Replacements in an antibody Fv modelled against an Acinetobacter Sel1 repeat family protein

The target was a Sel1 repeat family protein from Acinetobacter, possibly a single domain of it: MAFAINDLDTGLKAYYQKNYKVAFDSFEKSAKAGYSFSQNEYGLLFAEGLGVEQDYYKAYAWISVAAETENDQAIKNLKNFTQIFNIQEMKKAKELANQYKTLYLK

Starting Fv, with heavy and light chains each numbered sequentially: VH: QVQLLESGAELARPGASVKLSCKASGYTSKMNNMQWVRQRPGQGLEWIGAIIPNMGRERYSQKFKGKATLTADTSSSTASMQLSSLASEDSAVYYCARIGMRYSYWGQGTSVTVSS VL: DIQMTQSPSSLSASLGGKVTITCKANQDVSDFVAWYQHKPGKGPRLLIYYASRLESGISSRFSGSGSGRDYSFSISNLEPEDAATYYCLQNLPLPFTFGGGTKLEIK

In silico complex, binder last:
């Protein structure tokens, strides 16, 4: 969508200017519109705690949605969560990821 | 705009312990993860460990297990590192830092000197 | 812990020249390599992240490349202010590991 593309560009510009609240709001719109690049970026904001309270579970879930459409960076990012989470945390993260895939995978 | 402010220099005797602190400011959210790095005189940077308050978890480099203990108070946005059983090789500058995949923010460094 | 083997440990080069520094990981680190500049009395400064992406505000004379286990960092058209110690860092997942560092002197 043209609107979602504008939100991605806005989000990237804001991130590089360290305007993390604007980056968060902009990436959210384009991530929910189905752009895998934005889904990966949005997930990374949760992992970093920039513009939003840090939440590794939401980070994993959004990056998992991006990885389903073969986004190479998202696939690489997912590998690193297996070294952060223990077994029970990974189960919880995968449950949330499955919910997000149902809602946002286009 | 993110700033990390470390506690002041420490002078200690061998066998003692010291506690270094690091206060984060400039975020809209409270303290998240915090990392610690040291540099001994004439040596390279050594990563010590990280605390991840959201996960209730600490991770240490193998070298620093048993030497360093990391804690955090998210309400005051302050992270702390206790160094125990100090020896001369623990004399160094210690940094707190937030090191992400594509960013880093560093404190000014805290000098710790261990002398008899 | 992942090991990062950085070489050379020291390097001397002329103004206007080019230098290349390498880091080799003991396992695949999936491009999660950053390069830092460190000068006495200052905190380390991020130059390159994701192996090849230039940090905002950093000169394009700095570059990075590589994949898997093998990573390179270069400085072209050397300037006097480039005299510093440079480090690679594997920066995901935890625990992180710095390379041993490369001290660069400019003749």
């Amino acid at each position: 969508m043209a609107f979602a593309i504008n939100d991605l560009d806005t989000g990237l510009k804001a991130y590089y200017q360290k305007n993390y609240k604007v980056a968060f709001d902009s990436f959210e719109k384009s991530a929910k519109a189905g752009y895998s690049f934005s889904q990966n970026e949005y997930g990374l904001l949760f992992a970093e705690g920039l513009g939003v309270e840090q939440d590794y579970y939401k980070a994993y879930a959004w990056i998992s949605v991006a990885a389903e459409t073969e986004n190479d960076q998202a696939i690489k990012n997912l590998k690193n969560f297996t070294q952060i989470f223990n077994i029970q945390e990974m189960k919880k993260a995968k449950e949330l990821a499955n919910q997000y895939k149902t809602l946002y995978l286009k | 705009q993110v700033q990390l402010l470390e506690s002041g220099a420490e002078l200690a005797r061998p066998g003692a312990s010291v506690k270094l602190s690091c206060k984060a400011s400039g975020y809209t959210s409270k303290m998240n993860n915090m990392q610690w790095v040291r540099q001994r005189p004439g040596q390279g940077l050594e990563w010590i460990g990280a605390i991840i308050p959201n996960m209730g978890r600490e991770r240490y480099s193998q070298k620093f297990k048993g030497k360093a203990t990391l804690t955090a108070d998210t309400s005051s946005s302050t992270a702390s590192m206790q160094l125990s059983s100090l020896a001369s090789e623990d004399s160094a500058v210690y940094y707190c830092a937030r090191i992400g995949m594509r960013y880093s923010y560093w404190g000014q460094g805290t000098s710790v000197t261990v002398s008899s | 812990d992942i090991q990062m083997t950085q070489s050379p440990s020291s390097l001397s080069a002329s103004l206007g020249g080019k230098v290349t520094i390498t880091c080799k990981a003991n396992q695949d680190v999936s491009d999660f390599v950053a390069w830092y500049q460190h000068k006495p009395g200052k905190g380390p400064r991020l130059l390159i992240y994701y192996a090849s992406r230039l940090e905002s505000g950093i000169s394009s004379r700095f570059s990075g490349s590589g994949s898997g286990r093998d990573y390179s960092f270069s400085i072209s058209n050397l300037e006097p202010e480039d005299a510093a110690t440079y480090y690679c860092l594997q920066n995901l997942p935890l625990p992180f590991t710095f390379g041993g560092g490369t001290k660069l002197e400019i003749k």

Every structure and every effect on binding described here was computed rather than measured.

Round 1. Heavy N33->S / light L92->V. Heavy N33 had grazed target Q54 and Y56, and light L92 had rested against target N80. The pair was predicted to be neutral, and the starting Fv remained the working design. Heavy S33 made a backbone hydrogen bond to target Q54, and light V92 still reached target N80, so the smaller side chains seemed adequate without offering an advantage.

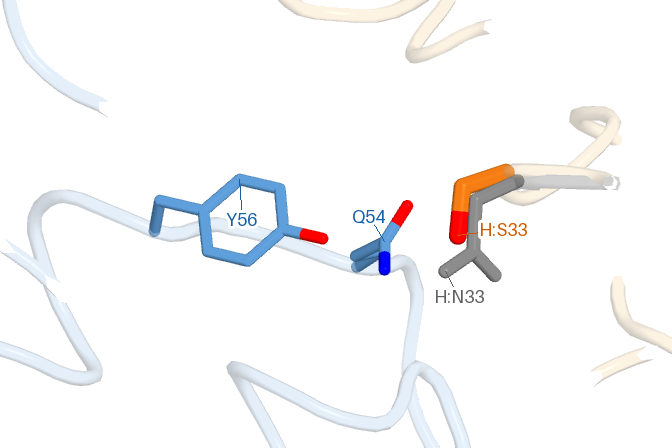
Heavy N33->S beside target Q54 and Y56, with the old side chain in gray, the new one in orange and target residues in blue. The close-ups each come from a single predicted structure, whose polar contacts are dashed; a bond that most other predictions lack is treated as absent in the text.

Round 2. Heavy N32->E. This CDR-H1 asparagine had hydrogen-bonded to the backbone of target G49 and lain against target Q54. The replacement underperformed in silico and was dropped. Glutamate held no lasting contact, the Fv settled differently, and heavy R102 lost its salt bridge to target E48. Unlike an amide, a carboxylate cannot donate a hydrogen bond to a backbone carbonyl, and nearby target E48 and E53 may have repelled it.

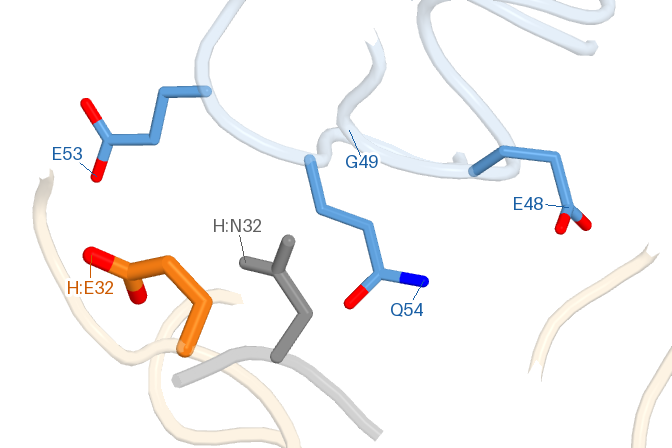
Heavy N32->E with target E48, G49, E53 and Q54.

Round 3. Heavy Y103->T / light L92->F. The tyrosine had covered target E48 and L50, while the leucine had touched target N80. The variant scored level with the working design and was not kept. Heavy T103 retained only target L50, whereas light F92 spread across target N80, F81 and I84. Heavy R102 exchanged its salt bridge to target E48 for a backbone hydrogen bond. Gains and losses may have cancelled.

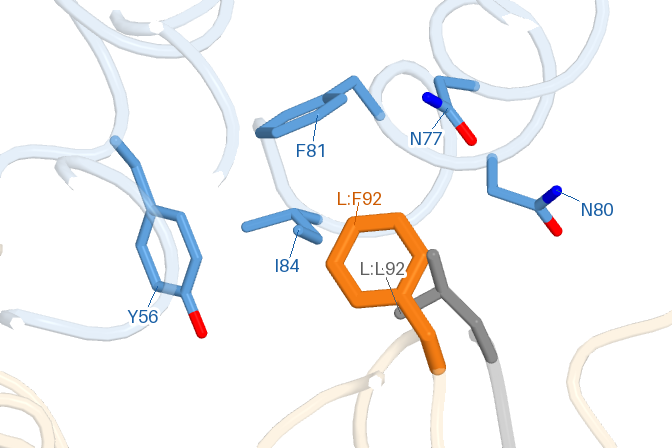
Light L92->F with target Y56, N77, N80, F81 and I84.

Round 4. Heavy M101->L. The methionine, in CDR-H3, had made only glancing contact with target L44 and N77. Leucine was disfavored by the calculation and set aside, although its backbone hydrogen-bonded to target E48. The contacts did not explain the result, though a branched side chain may have fitted less easily than flexible methionine.

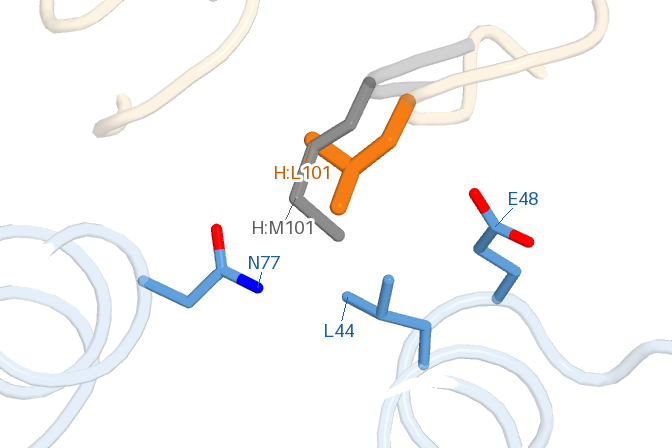
Heavy M101->L with target L44, E48 and N77.

Round 5. Heavy N54->Q / light F32->S. Heavy N54, in CDR-H2, had hydrogen-bonded to the backbone of target Q54, and light F32 had leaned on target K76 and N80. The pair outperformed the starting Fv in silico and became the working design. Heavy Q54 lay along target D55 and Y56 and bonded to the latter's backbone, while light S32 made no stable contact. The longer amide plausibly suited this stretch of the target, but neither replacement was tested alone.

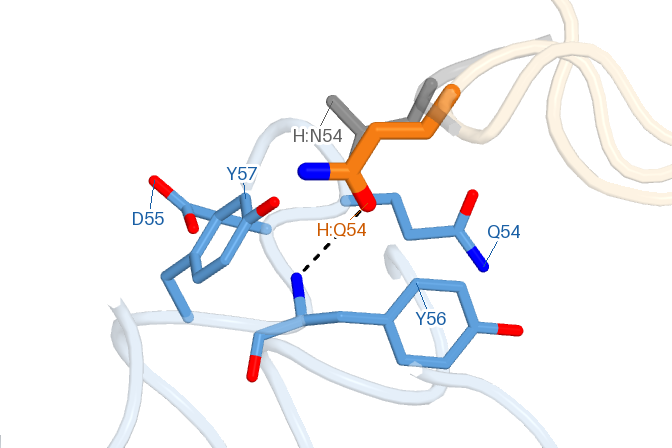
Heavy N54->Q with target Q54, D55, Y56 and Y57.

Round 6. Heavy K30->Y / light L94->A. Both original residues had been marginal, the lysine brushing target E53 and the leucine target Q83. Together the replacements were predicted to be deleterious and were discarded. Heavy Y30 lay against target V52 and E53, and light A94 had no consistent partner. Hydrogen bonds from heavy N33 to target Q54 and from light Y50 to target N77 disappeared, though others formed. Either removing a positive charge near a glutamate or trimming the leucine could have been responsible.

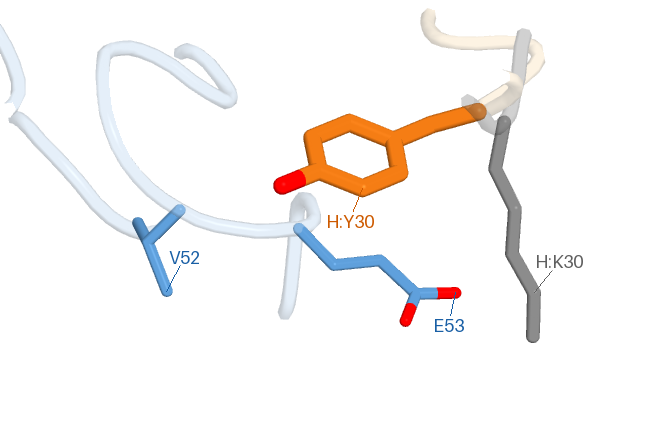
Heavy K30->Y with target V52 and E53.

Round 7. Light E55->N / light L94->S. The CDR-L2 glutamate had formed a salt bridge with target K18, and the CDR-L3 leucine had just reached target Q83. This variant scored below the working design and was not retained. Neither new residue engaged the target steadily. The lost charge pair was one possible cause, but this was also another setback in which light L94 had been shortened.

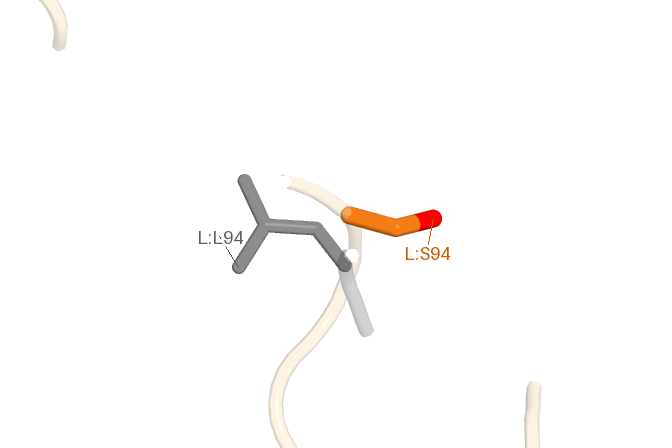
Light L94->S, with no target residue close enough to be drawn.

Round 8. Heavy R102->Y / heavy Y103->D. In CDR-H3, the arginine had bridged target E41 and E48, hydrogen-bonded to target Y15 and rested on target Y15 and L44. The tyrosine had covered target E48 and L50. The combination was expected to reduce affinity sharply and was rejected. Heavy Y102 contacted target Y15, L44, E48 and L50 but could form no salt bridges, and heavy D103 only skimmed target K18, Y20 and L50. Removing a positive charge and adding a negative one probably suited this acidic patch poorly.

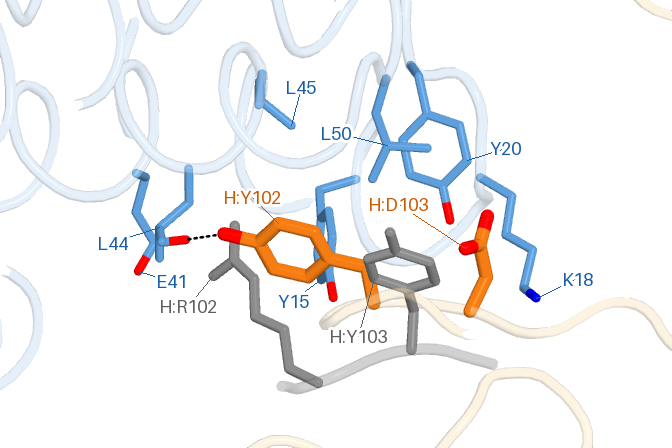
Heavy R102->Y / heavy Y103->D with target Y15, K18, Y20, E41, L44, L45 and L50.

Round 9. Heavy R102->N. Here the arginine spanning target Y15, E41, L44 and E48 was replaced alone. The variant scored far below the working design, which was kept. The Fv moved on the target, and asparagine hydrogen-bonded to target Y15, K18 and Y20 while reaching neither glutamate. Neutral hydrogen bonds apparently could not stand in for a long, positively charged side chain.

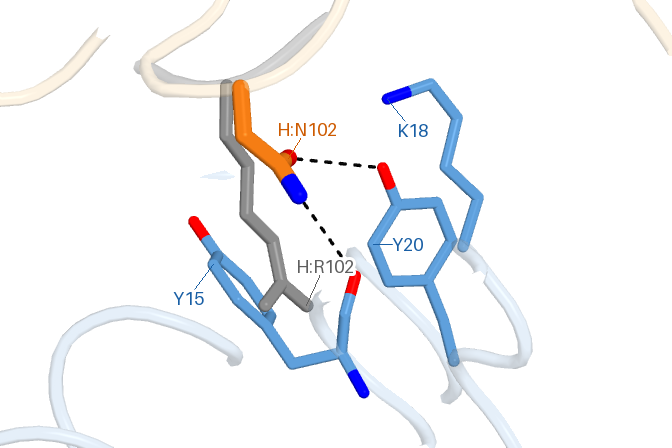
Heavy R102->N with target Y15, K18 and Y20, the earlier binder being superimposed on the new model.

Round 10. Heavy R102->D. The same arginine, partner to target E41 and E48, was exchanged for a short acid. The calculation strongly disfavored it, and it was dropped. The complex could not be modelled reliably, so no new contacts could be assigned. Repulsion by the glutamates was a reasonable inference, on top of the loss of arginine's charge and reach.

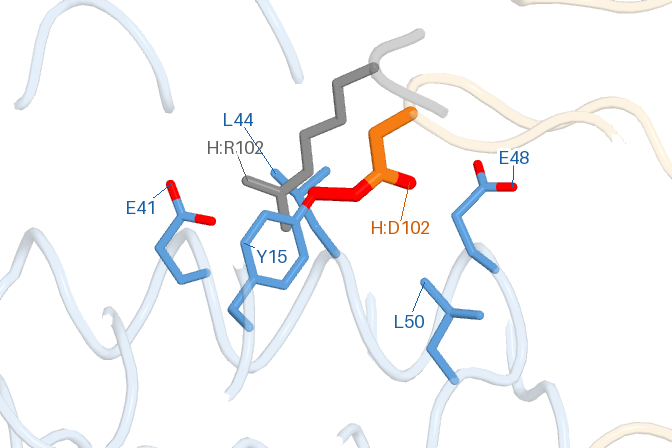
Heavy R102->D with target Y15, E41, L44, E48 and L50.

Round 11. Heavy Y103->I. The ring had lain over target E48 and L50. Isoleucine was predicted to be neutral and was not adopted. It kept contact with target E48, while CDR-H1 lost the bond from heavy N32 to target G49 and gained contacts with target G51, V52 and E53. As the earlier threonine had hinted, an aromatic ring seemed unnecessary here.

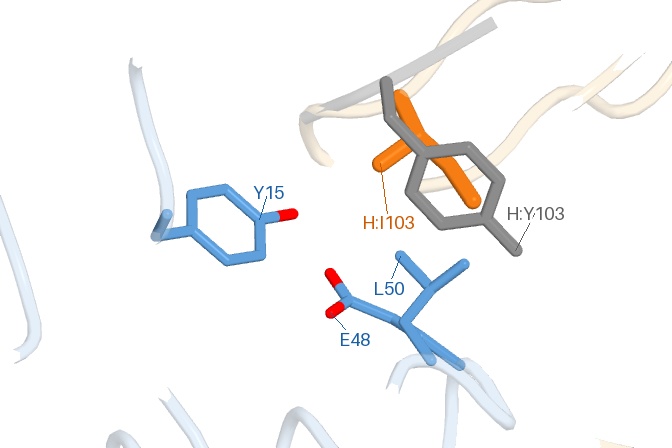
Heavy Y103->I with target Y15, E48 and L50.

Round 12. Heavy N33->D. In the working design, this asparagine had hydrogen-bonded to target Q54 and Y56. Aspartate was predicted to be beneficial and was carried forward. It bonded to target Q54 through its backbone and both hydrogen-bonded to and pressed against target Y56. Heavy Q54 also gained a bond to target D55, although light Y50 lost its contacts with target Q73 and N77. A carboxylate may have accepted the tyrosine's hydroxyl hydrogen better than asparagine or serine could.

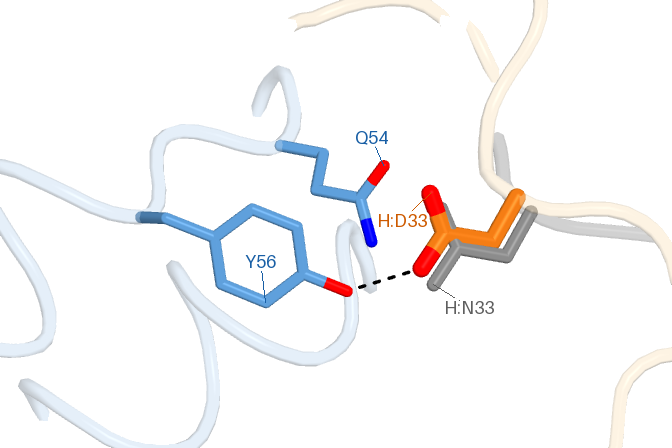
Heavy N33->D with target Q54 and Y56.

Round 13. Heavy R57->Y / heavy Y103->W. The CDR-H2 arginine had paired with target E89 and hydrogen-bonded to the backbone of target I84, while the tyrosine had rested on target E48 and L50. The pair underperformed badly in silico and was abandoned. Heavy Y57 merely grazed target Y56, I84 and E89, whereas heavy W103 kept both of the tyrosine's partners and added a hydrogen bond to target E48. Losing the arginine was the likelier cause, though the bulk of tryptophan could not be ruled out.

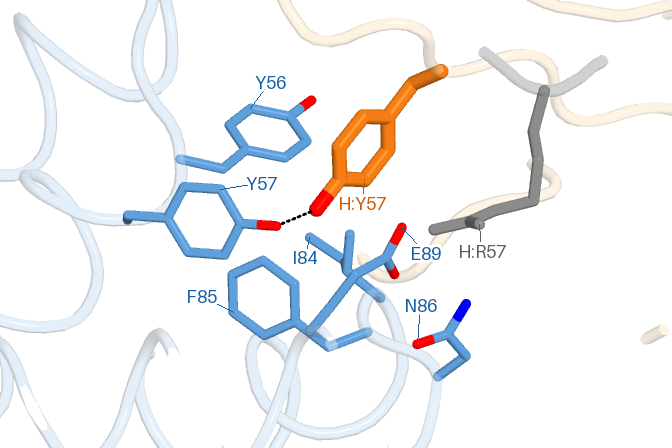
Heavy R57->Y with target Y56, Y57, I84, F85, N86 and E89.

Round 14. Heavy M55->I / heavy R102->M. The methionine had nestled among target Y56, Y57, F85 and E89, and the arginine had bridged target E41 and E48. A large drop in affinity was predicted, so the working design stood. Heavy I55 touched only target I84. Heavy M102 preserved contact with target Y15 and L44 but lacked the salt bridges, again suggesting that charge mattered. The separate cost of withdrawing from the aromatic cluster remained unknown.

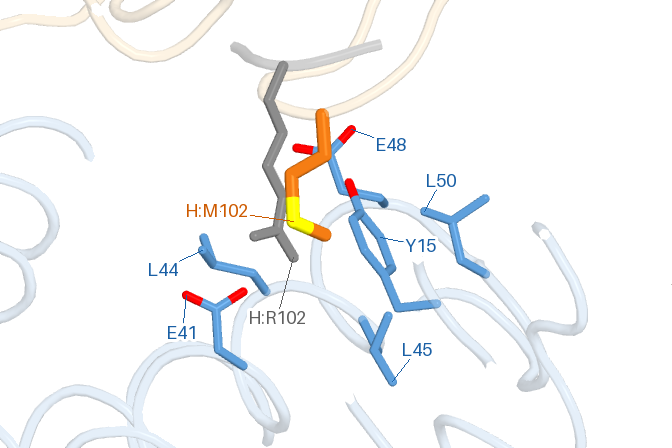
Heavy R102->M with target Y15, E41, L44, L45, E48 and L50.

Round 15. Light Y50->M. By this point the CDR-L2 tyrosine had only faint contact with target L44, Q73 and N77. Methionine scored about the same and was not taken up. It found no steady partner, suggesting that the ring had been contributing little.

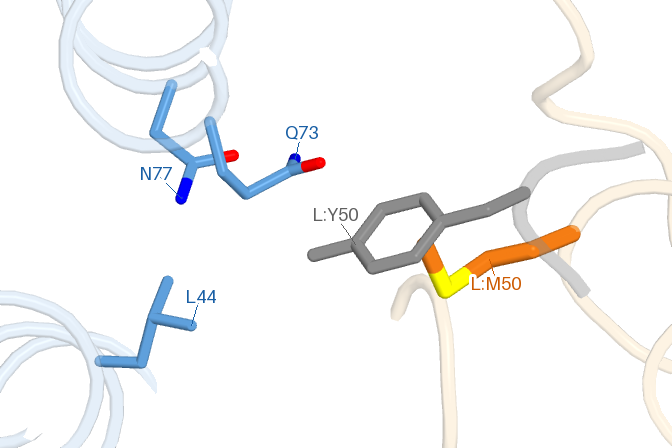
Light Y50->M with target L44, Q73 and N77.

Round 16. Light E55->D. The glutamate had been paired with target K18. The calculation showed no clear preference, and glutamate stayed. The shorter aspartate kept the charge but lost the salt bridge, so that bridge appeared dispensable. The setback in round 7 may therefore have come from removing the charge altogether or from replacing light L94.

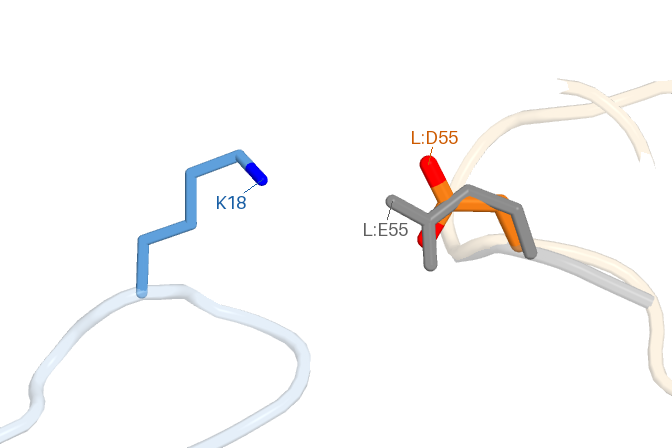
Light E55->D with target K18.

Round 17. Heavy M31->S. This CDR-H1 methionine had made no sustained contact with the target. Serine was expected to leave affinity essentially unchanged and was not kept. It brushed target E53 and Q54, while heavy K30 lost its salt bridge to target E53 and heavy S29 came against that glutamate. This edge of the interface seemed able to rearrange at little cost.

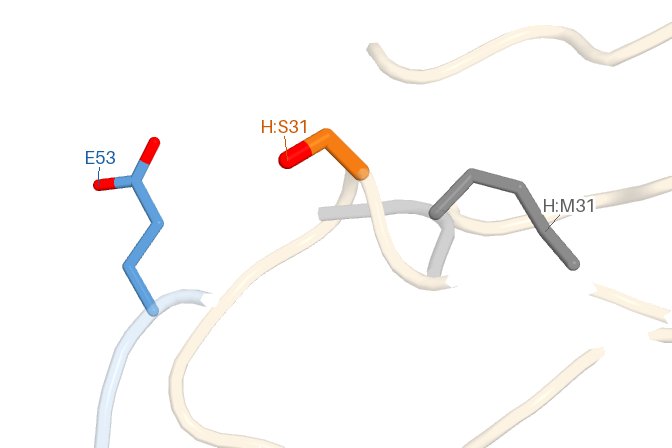
Heavy M31->S with target E53.

Round 18. Light L92->I. The leucine had sat against target N80. Isoleucine performed comparably in silico, leaving the working design as it was. It contacted target Q83 instead, while light P93 took up target N80. Together with the valine and phenylalanine variants, this suggested tolerance for several hydrophobic shapes.

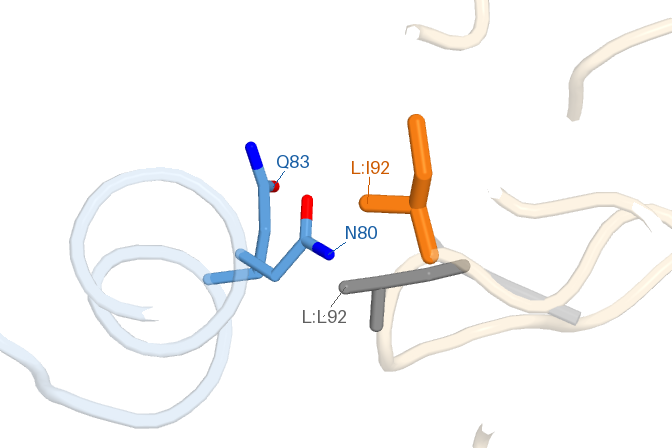
Light L92->I with target N80 and Q83.

The best design carried heavy N33->D / heavy N54->Q / light F32->S. It scored far above the starting Fv, and its interface was predicted with confidence.

Final sequence: VH: QVQLLESGAELARPGASVKLSCKASGYTSKMNDMQWVRQRPGQGLEWIGAIIPQMGRERYSQKFKGKATLTADTSSSTASMQLSSLASEDSAVYYCARIGMRYSYWGQGTSVTVSS VL: DIQMTQSPSSLSASLGGKVTITCKANQDVSDSVAWYQHKPGKGPRLLIYYASRLESGISSRFSGSGSGRDYSFSISNLEPEDAATYYCLQNLPLPFTFGGGTKLEIK

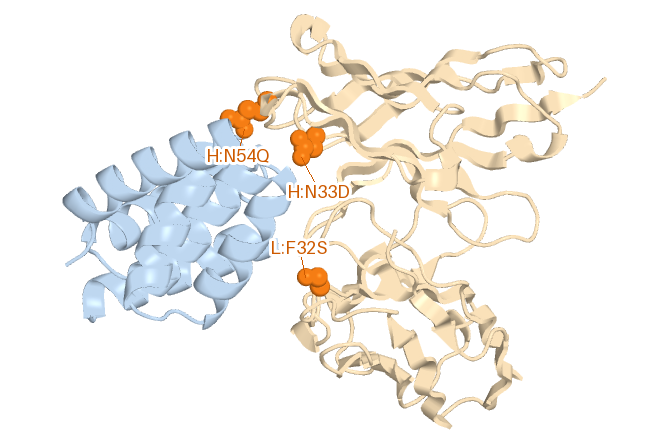
The final complex, with the target in pale blue, the binder in pale orange and side chains that differ from the start as orange spheres.

The predictions favored an interface carried mainly by the heavy chain. The clearest preference was for arginine at heavy 102, long enough to lie against target Y15 and L44 and charged to pair with target E41 and E48. Along target G49 and Q54 to Y56, they favored a neutral amide at heavy 32 and aspartate at heavy 33. Glutamine at heavy 54 was also favored, although only together with serine at light 32. Paired replacements gave less direct support for flexible methionine at heavy 55, among target Y56, Y57 and F85, and for arginine at heavy 57, facing target E89.

Heavy 31 and 103 and light 50 and 92 tolerated the moderate changes tried, and light 55 accepted either acid. The calculations argued against any tested substitute for heavy R102, glutamate at heavy 32 and leucine at heavy 101. Less firmly, they discouraged shortening light L94. New contacts alone were a poor guide, especially when they came at the expense of the salt bridges to target E41, E48 and E89.